Side-chain replacements in a minibinder against a Pseudomonadota thioesterase

The surface that the binder covers on this thioesterase centres on an exposed β-strand, along which hydrophobic side chains are interspersed with charged and polar ones. Around it lie a helix, a neighbouring strand and several loops. The 65-residue starting design pairs its first strand with the exposed one and spreads its loops over the surroundings. All structures and binding outcomes described here come from computation, and none has been measured.

Target sequence: MNDTLTYRGAVYPWHCDHMGHMNVMWYVGKFDEATWQLFSLLGLAPSRLRAEGAGMAAVEQRIEYRRELHAGDVLSIHSRVLELKDKSIEFRHEMRNDETGEIAAVTTLVGVHLDTLARRARAFPADIRERIDAWRAAEARE

Starting binder: SVHYWKYKKKKYYVTIQPSEYFEEPDGEPKDFVAKSLEEFLKIVKKHGFSVLFLDMADIEYDEDD

Predicted starting complex, target first:
């Protein structure tokens, strides 16, 4: 399957602890940025969610930290959809050191499509489901 | 390390495990249960989970949906 680029950046000194290693909170922050890039590509942009009284909430996450990153390192995140259900989506991000080619961290999340007033899971709109299904079908052909 | 959490029936189940990729002090798994978003956020602050939490409190959700 062919992952989509959802983040590209560098590690800055203020991302790091006194040992020069990027803090866990910045791994997480970059994954969070990648999540919204992915959602926007899938048609779940924040402006649309607000207009429809909807939101996305994380209800499950697994993160595995594999390699340290240091100030000056360059990294990218590539993402894929693992499963689409009626009211939830499971997706994965892989963070890679672009100089060494090694994976620095991976995360899998489950996001719930939410009715923000009722505070209840809500089915994805049909056009969003069709868009995601088509996007996943295109990934699978590679 | 491996960090894991799951929201179910208004509770947050959190697991922290040693990783094969880092040398971990005291490599025993640790489990927590938080009974509120506030309690969960204290665990998040201490252990570094995702902070992308759009409106998480008291969500009615069934994982089989």
């Amino acid at each position: 399957m062919n992952d989509t680029l959802t983040y590209r950046g560098a590690v800055y000194p203020w991302h790091c602890d006194h040992m020069g290693h990027m803090n866990v909170m910045w791994y997480v922050g970059k994954f969070d940025e990648a999540t919204w890039q992915l959602f926007s590509l899938l048609g779940l942009a924040p402006s649309r969610l607000r207009a429809e009284g909807a939101g996305m909430a994380a209800v499950e996450q697994r993160i595995e930290y594999r390699r340290e990153l240091h100030a000056g390192d360059v990294l990218s995140i590539h993402s894929r959809v693992l499963e689409l259900k009626d009211k939830s989506i499971e997706f994965r991000h892989e963070m890679r050191n672009d100089e060494t080619g090694e994976i620095a961290a991976v995360t899998t999340l489950v996001g719930v499509h939410l009715d923000t007033l009722a505070r209840r899971a809500r089915a994805f709109p049909a056009d969003i489901r069709e868009r995601i299904d088509a996007w996943r079908a295109a990934e699978a052909r590679e | 390390s491996v960090h894991y959490w799951k929201y179910k029936k208004k509770k947050y189940y959190v697991t922290i495990q040693p990783s094969e990729y880092f040398e971990e002090p005291d490599g025993e798994p640790k489990d927590f249960v938080a009974k509120s978003l506030e309690e969960f956020l204290k665990i998040v602050k201490k252990h570094g989970f995702s902070v992308l939490f759009l409106d998480m409190a008291d969500i009615e959700y069934d994982e089989d949906d």

Each variant is made from the running best, initially the starting design, and compared with it. Replacements always refer to the binder.

(1) Val2Ile/Asp55Asn/Met56Leu/Asp65Gln gives a large predicted loss, and the variant cannot be placed reliably on the target. In the starting design, binder Asp55 and Asp65 form salt bridges with target Arg119 and Lys87, respectively. Neutral amides cannot supply that charge, which may matter, although the accompanying hydrophobic replacements could also contribute.

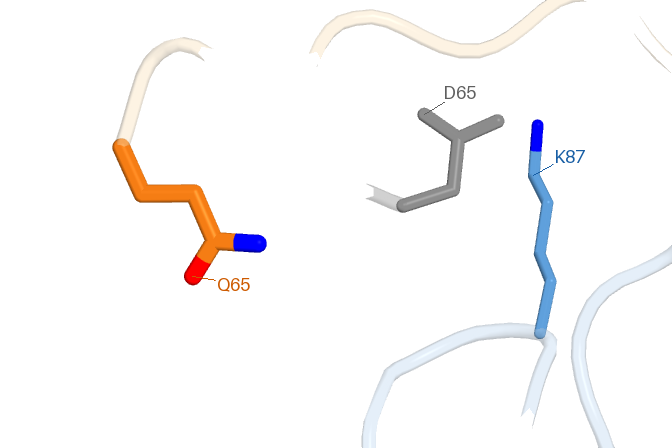
Asp65Gln beside target Lys87, laid onto the earlier pose, with the old side chain gray, the new one orange and target residues blue. In every panel, a dashed line is a polar contact in that particular model; some don't hold up in repeat predictions, and the text doesn't count them.

(2) Leu54Lys/Glu60Arg is predicted to bind far worse, with no dependable model of the complex. Binder Glu60 normally forms a salt bridge with target Arg120, so arginine would exchange attraction for repulsion. The lysine adds further positive charge where binder Leu54 only grazes target Met56 and Ala57.

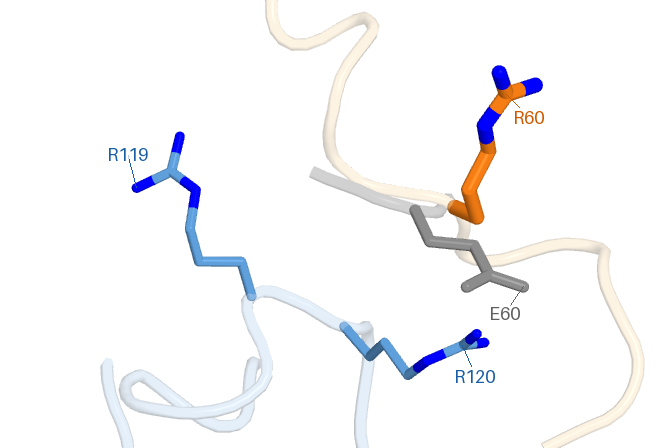
Glu60Arg with target Arg119 and Arg120.

(3) With Tyr4Met/Trp5Tyr/Ala57Glu/Asp58Glu, predicted binding is greatly reduced and the binder's position becomes uncertain. Binder Tyr4 hydrogen-bonds to target Glu60, while Trp5 lies along target Ala58 to Gln61 and hydrogen-bonds to the latter. Methionine lacks the hydroxyl and tyrosine offers a smaller ring than tryptophan, so weakened strand contacts are plausible, though the loop replacements near target Arg119 cannot be excluded.

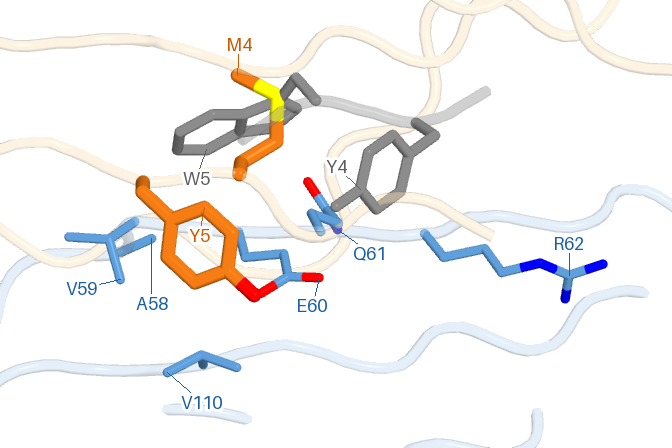
Trp5Tyr and Tyr4Met, laid onto the earlier pose, with target Ala58 to Arg62 and Val110.

(4) Tyr7Ser/Ser19Asp brings a large predicted loss and yields no trustworthy complex. Binder Tyr7 rests against target Val59, which a small serine would cover poorly. Binder Ser19 hydrogen-bonds to the backbone of target Tyr65, and aspartate there would put a negative charge near target Glu64.

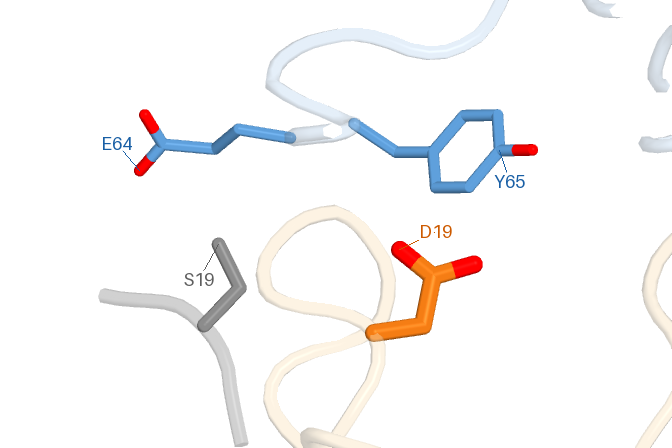
Ser19Asp, laid onto the earlier pose, with target Glu64 and Tyr65.

(5) Ser1Lys/Trp5His is predicted to bind much worse, and no convincing arrangement emerges. Binder Ser1 bonds to target Tyr65 through its backbone, which lysine could also do. The likelier cause is therefore the shrinking of binder Trp5, whose broad ring covers the target strand.

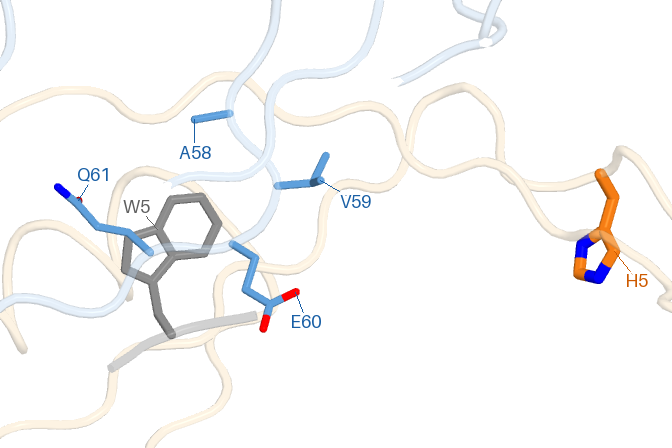
Trp5His, laid onto the earlier pose, with target Ala58 to Gln61.

(6) His3Leu/Tyr7Trp gives a predicted gain and becomes the running best. Binder residue 3 keeps its backbone bond to target Ile63, but its side chain now meets Ile63 instead of Tyr65, a natural pairing of aliphatic groups. Binder Phe49 takes up contact with target Tyr65, and Trp7 preserves the backbone bond and packing at target Val59. Better hydrophobic fit may outweigh the hydrogen bonds that binder Ser50 gives up, but neither replacement is tested alone.

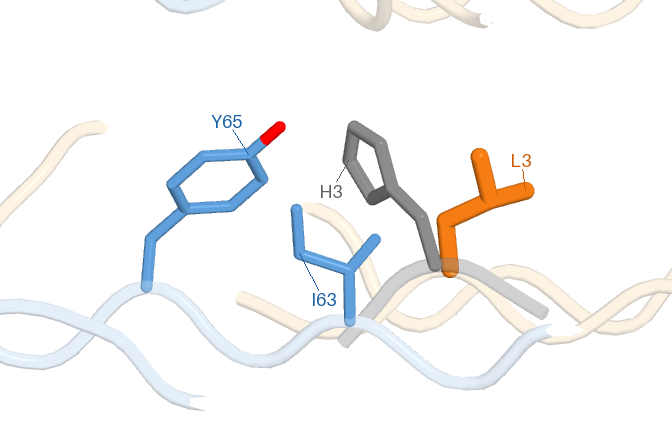
His3Leu with target Ile63 and Tyr65.

(7) Tyr21Asp/Phe22Lys/Leu52Lys/Glu60Asp leaves predicted binding essentially unchanged and is not kept. Binder residue 22 leaves target Arg66 to Glu68, and residue 21 loses its faint contact. The shorter Asp60 gives up the salt bridge to target Arg120 but retains backbone bonds to target Arg119 and Ala121. A new salt bridge from binder Lys52 to target Asp32 may compensate.

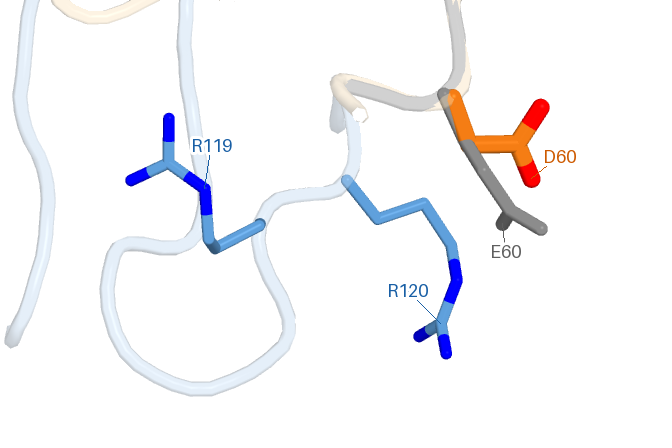
Glu60Asp with target Arg119 and Arg120.

(8) Predicted binding is reduced by Ser1Val/Leu54Lys/Met56Phe/Tyr61Met. Binder Met61 still reaches target Val59 and Val112, but not Ser88 and Ala121 as the tyrosine does, and Lys54 abandons the leucine's contact with target Ala58. Several polar bonds from the binder's tail also disappear. These losses apparently outweigh the new packing of binder Phe56 against target Ala57 to Val59.

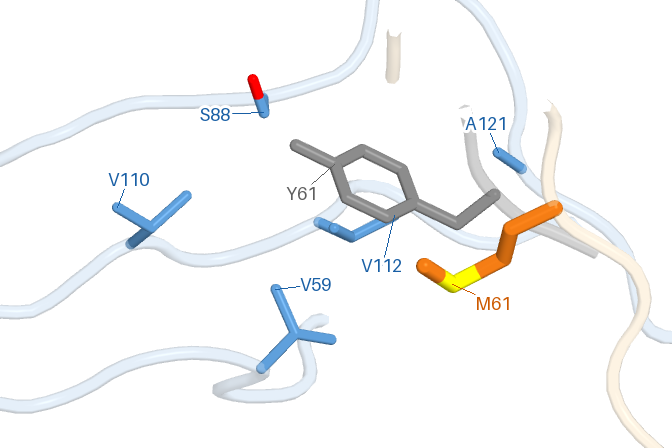
Tyr61Met with target Val59, Ser88, Val110, Val112 and Ala121.

(9) Ser1Thr/Leu3Val is predicted to bind worse. The backbone bonds persist, but binder Val3 no longer packs against target Ile63, and binder Phe49 loses target Tyr65. Valine suits a β-strand, yet seems too short to fill this site.

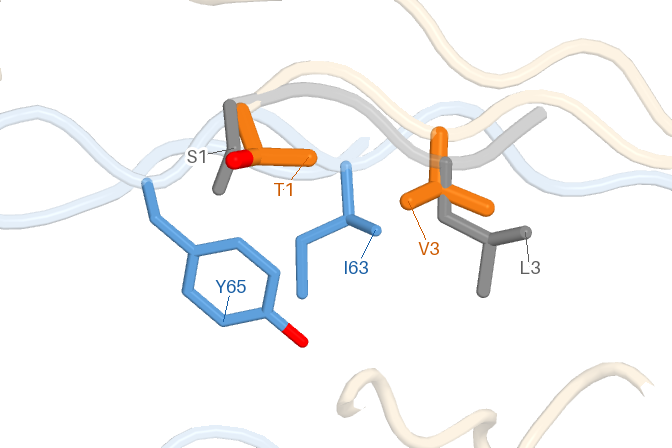
Leu3Val and Ser1Thr with target Ile63 and Tyr65.

(10) Lys6Arg/Phe22Ile/Ser50Thr/Asp58Glu produces a large predicted loss, leaving the binding geometry unresolved. In the running best, binder Lys6 lies against target Glu60, Phe22 against target Arg66 to Glu68, and Ser50 against target Val24 and Met25. The new β-branched side chains might strain their loops, but the contacts do not explain so large an effect from mostly conservative changes.

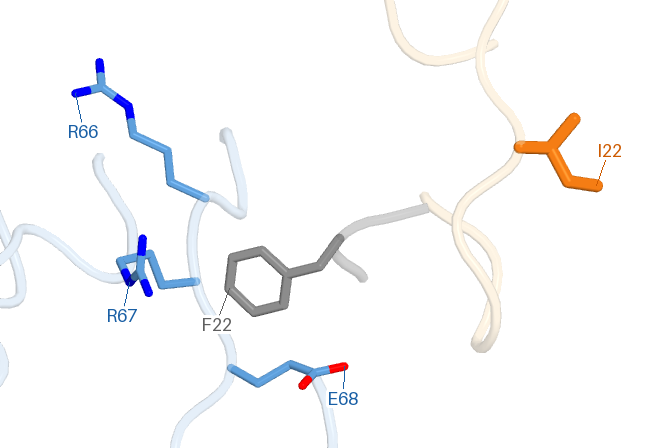
Phe22Ile, laid onto the earlier pose, with target Arg66, Arg67 and Glu68.

(11) Glu23Tyr/Leu54Tyr improves predicted binding and is carried forward. Binder Tyr54 spans target Ala57 and Leu114, where leucine meets Ala58, suggesting that a ring suits this hydrophobic patch. Binder Tyr23 brushes target Arg66 and Arg67, whereas the glutamate makes no lasting contact. The salt bridge between binder Asp55 and target Arg119 disappears, so it seems dispensable here.

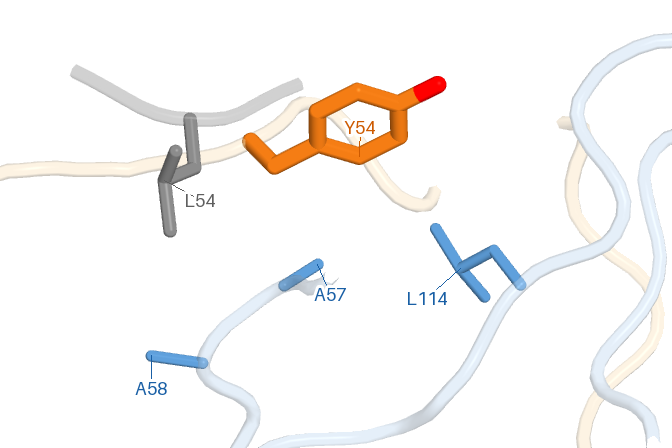
Leu54Tyr with target Ala57, Ala58 and Leu114.

(12) Val2Ile/Tyr61Trp makes no appreciable difference to predicted binding, and the running best stands. Binder Ile2 meets target Arg62 and Glu64 just as valine does. Binder Trp61 keeps the tyrosine's contacts with target Val59, Val112 and Ala121 and adds Ser88, so either large ring appears adequate.

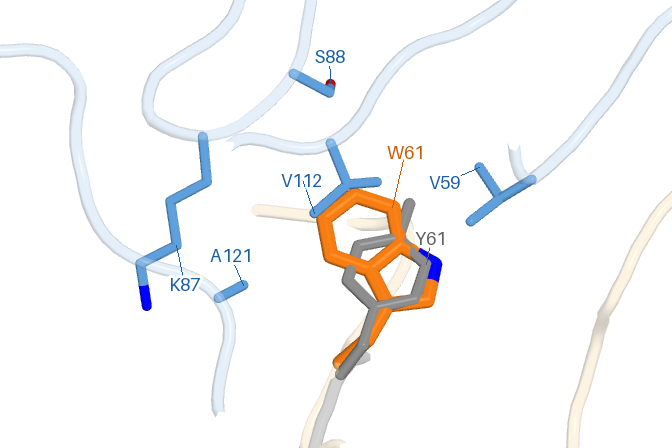
Tyr61Trp with target Val59, Lys87, Ser88, Val112 and Ala121.

(13) Val2Phe/Phe22Leu/Ser50Tyr/Glu60Asp yields a predicted gain and becomes the running best. Binder Leu22 turns from the target's Arg66 to Glu68 loop toward Val24 and Tyr27, while staying against Tyr65. Binder Tyr50 extends the serine's contact with target Met25 to Val24 and Val28, and Tyr23 gains a hydrogen bond to target His21. Binder Phe2 keeps the valine's partners, and Asp60 again forfeits its salt bridge. Fuller burial of the target's hydrophobic helix face is a reasonable explanation, though no replacement is isolated.

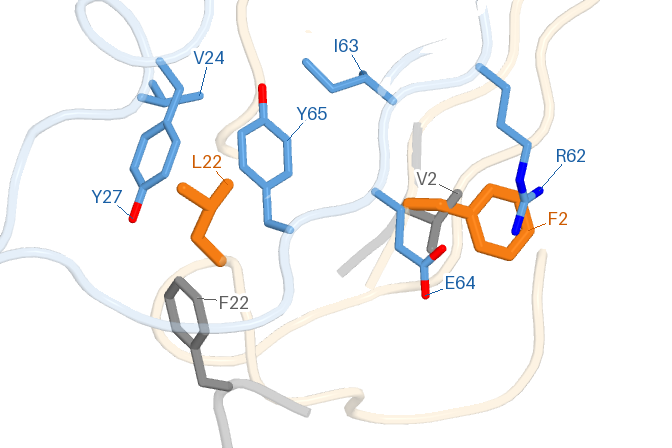
Phe22Leu and Val2Phe, with the old binder laid onto the new pose, beside target Val24, Tyr27 and Arg62 to Tyr65.

(14) Under Ser1Gly/Leu52Asn, predicted binding is about the same, and the variant is set aside. Binder Gly1 keeps the backbone bond to target Tyr65, which needs no side chain. Binder Asn52 trades packing against target Val28 and Asp32 for a hydrogen bond to Asp32, apparently an even exchange.

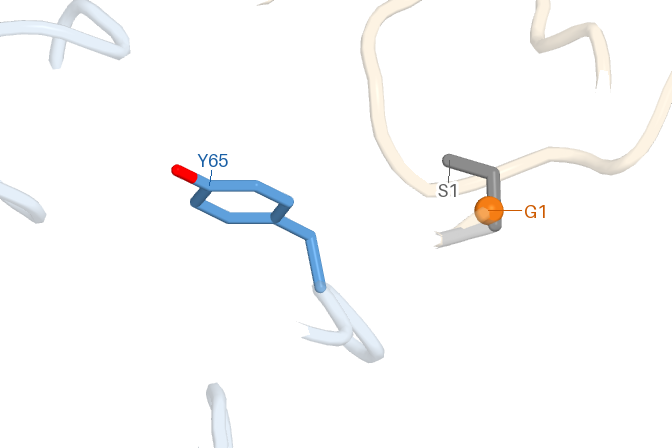
Ser1Gly with target Tyr65.

(15) Phe2Leu/Lys6Arg/Ile59Tyr/Tyr61Ser results in a predicted loss. Binder Ser61 withdraws from target Val59, Val112 and Ala121, probably leaving that hydrophobic site underfilled. Binder Leu2 also loses target Glu64, while Tyr59 shifts from target Arg120 toward Leu114 and Thr116. Binder Arg6 retains the contact with target Glu60.

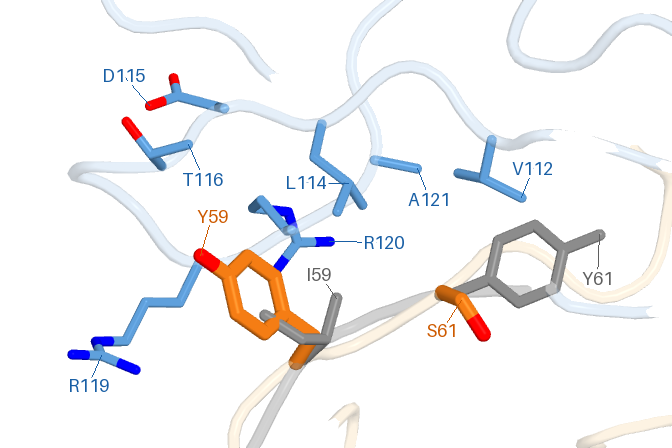
Ile59Tyr and Tyr61Ser with target Val112, Leu114 to Thr116 and Arg119 to Ala121.

(16) Lys6Asn/Tyr50Lys is predicted to bind far worse, and the model finds no reliable placement. Lysine would bring a charge onto target Val24, Met25 and Val28, which binder Tyr50 covers with a ring. Asparagine also removes the long, positive side chain beside target Glu60, so either change could be responsible.

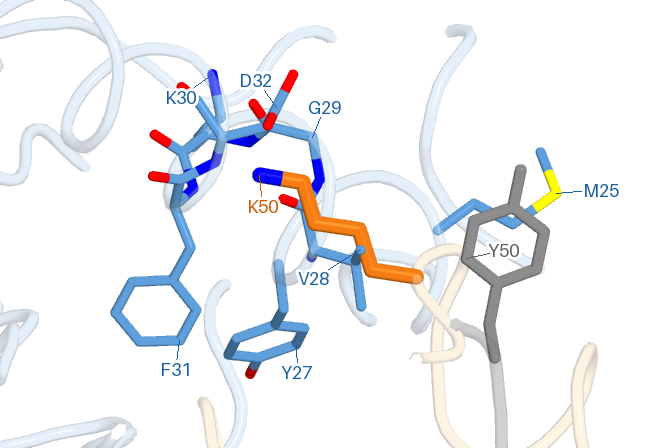
Tyr50Lys, laid onto the earlier pose, with target Met25 and Tyr27 to Asp32.

(17) Asp55Ser/Ile59Met causes a large predicted loss, and the binder shifts on the target. Binder residue 59 moves from target Arg119 and Arg120 to Val59, Val112 and Leu114, while the distant binder Tyr23 loses target His21, Tyr65 and Arg66. Flexible methionine may favor a competing arrangement. Alternatively, binder Asp55, despite lacking stable target contacts, may help shape its loop.

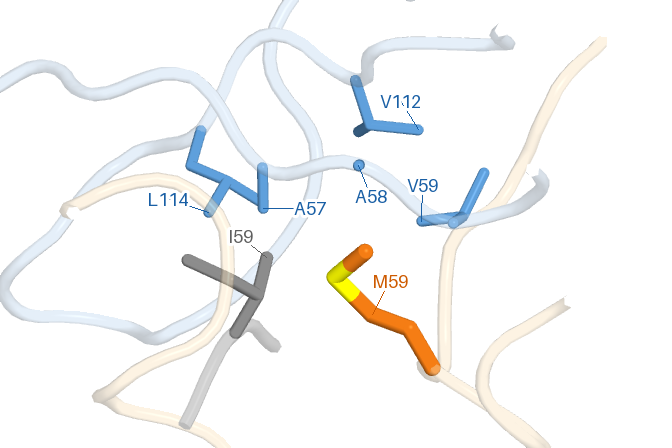
Ile59Met, with the old binder laid onto the new pose, beside target Ala57 to Val59, Val112 and Leu114.

(18) Tyr4Asn/Tyr50His sharply reduces predicted binding, and the complex is no longer modelled with confidence. Binder Tyr4 lies across target Glu60 and Arg62 and hydrogen-bonds to the former, a reach that asparagine probably lacks. Histidine at binder position 50 offers the target helix a smaller, more polar ring.

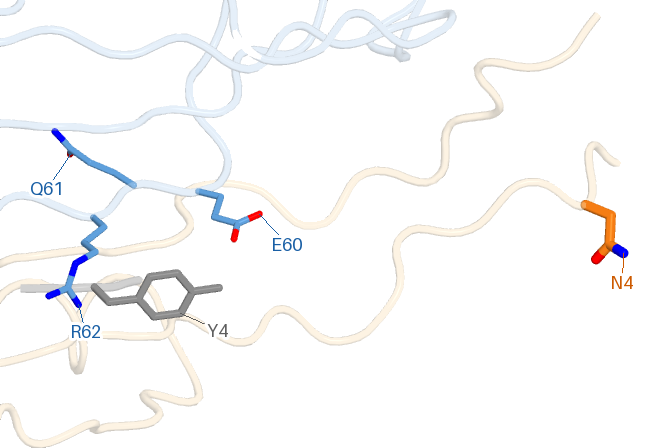
Tyr4Asn, laid onto the earlier pose, with target Glu60, Gln61 and Arg62.

(19) Tyr23Thr/Gly48Val/Tyr50Ile/Asp65Asn is predicted to bind worse. Binder Thr23 stays against the target loop but hydrogen-bonds to Glu68 instead of His21. Binder Ile50 loses target Val24, Met25 and Val28, suggesting that hydrophobicity alone is insufficient, and neighbouring contacts rearrange while Val48 makes only glancing ones. Binder Asn65 also forfeits the salt bridge to target Lys87.

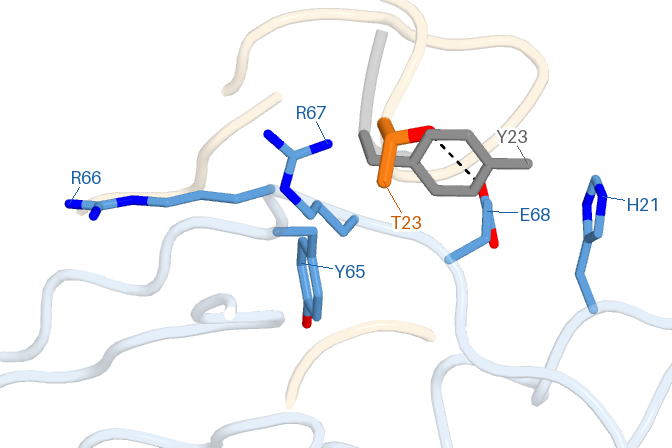
Tyr23Thr with target His21 and Tyr65 to Glu68.

The best design overall is variant 13, which carries Val2Phe/His3Leu/Tyr7Trp/Phe22Leu/Glu23Tyr/Ser50Tyr/Leu54Tyr/Glu60Asp. It is predicted to bind far better than the starting design, and its interface is modelled with confidence.

Final binder: SFLYWKWKKKKYYVTIQPSEYLYEPDGEPKDFVAKSLEEFLKIVKKHGFYVLFYDMADIDYDEDD

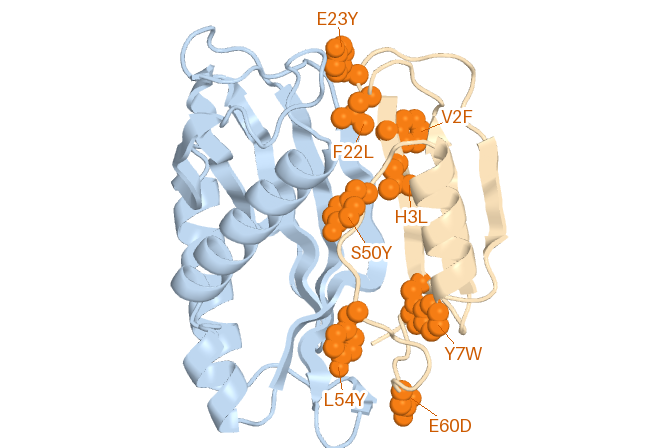
The whole final complex, with the target pale blue, the binder pale orange and side chains that differ from the start as orange spheres.

The predictions favor a binder that pairs its backbone with the target strand from Val59 to Tyr65 and covers it with substantial side chains: leucine at binder position 3 against target Ile63, and aromatic rings at binder positions 4, 5 and 7. Around this strand, they favor binder Leu22 and Tyr50 on the target helix, Tyr23 along the target's Arg66 loop, Tyr54 by target Ala57 and Leu114, and tyrosine or tryptophan at binder position 61 over target Val59 and Val112. They also favor retaining binder Lys6, Asp55 and Ile59, an acidic residue of either length at position 60, and Asp65 opposite target Lys87. Binder position 52 appears to accept a hydrophobic group or a polar partner for target Asp32.

Because every variant combines replacements, these preferences remain inferences. The changes to avoid, on the evidence of the predicted losses, are shortening binder Leu3, shrinking the rings at binder positions 4, 5, 7, 50 and 61, placing lysine on the hydrophobic patches met by binder positions 50 and 54, and putting positive charge opposite target Arg120.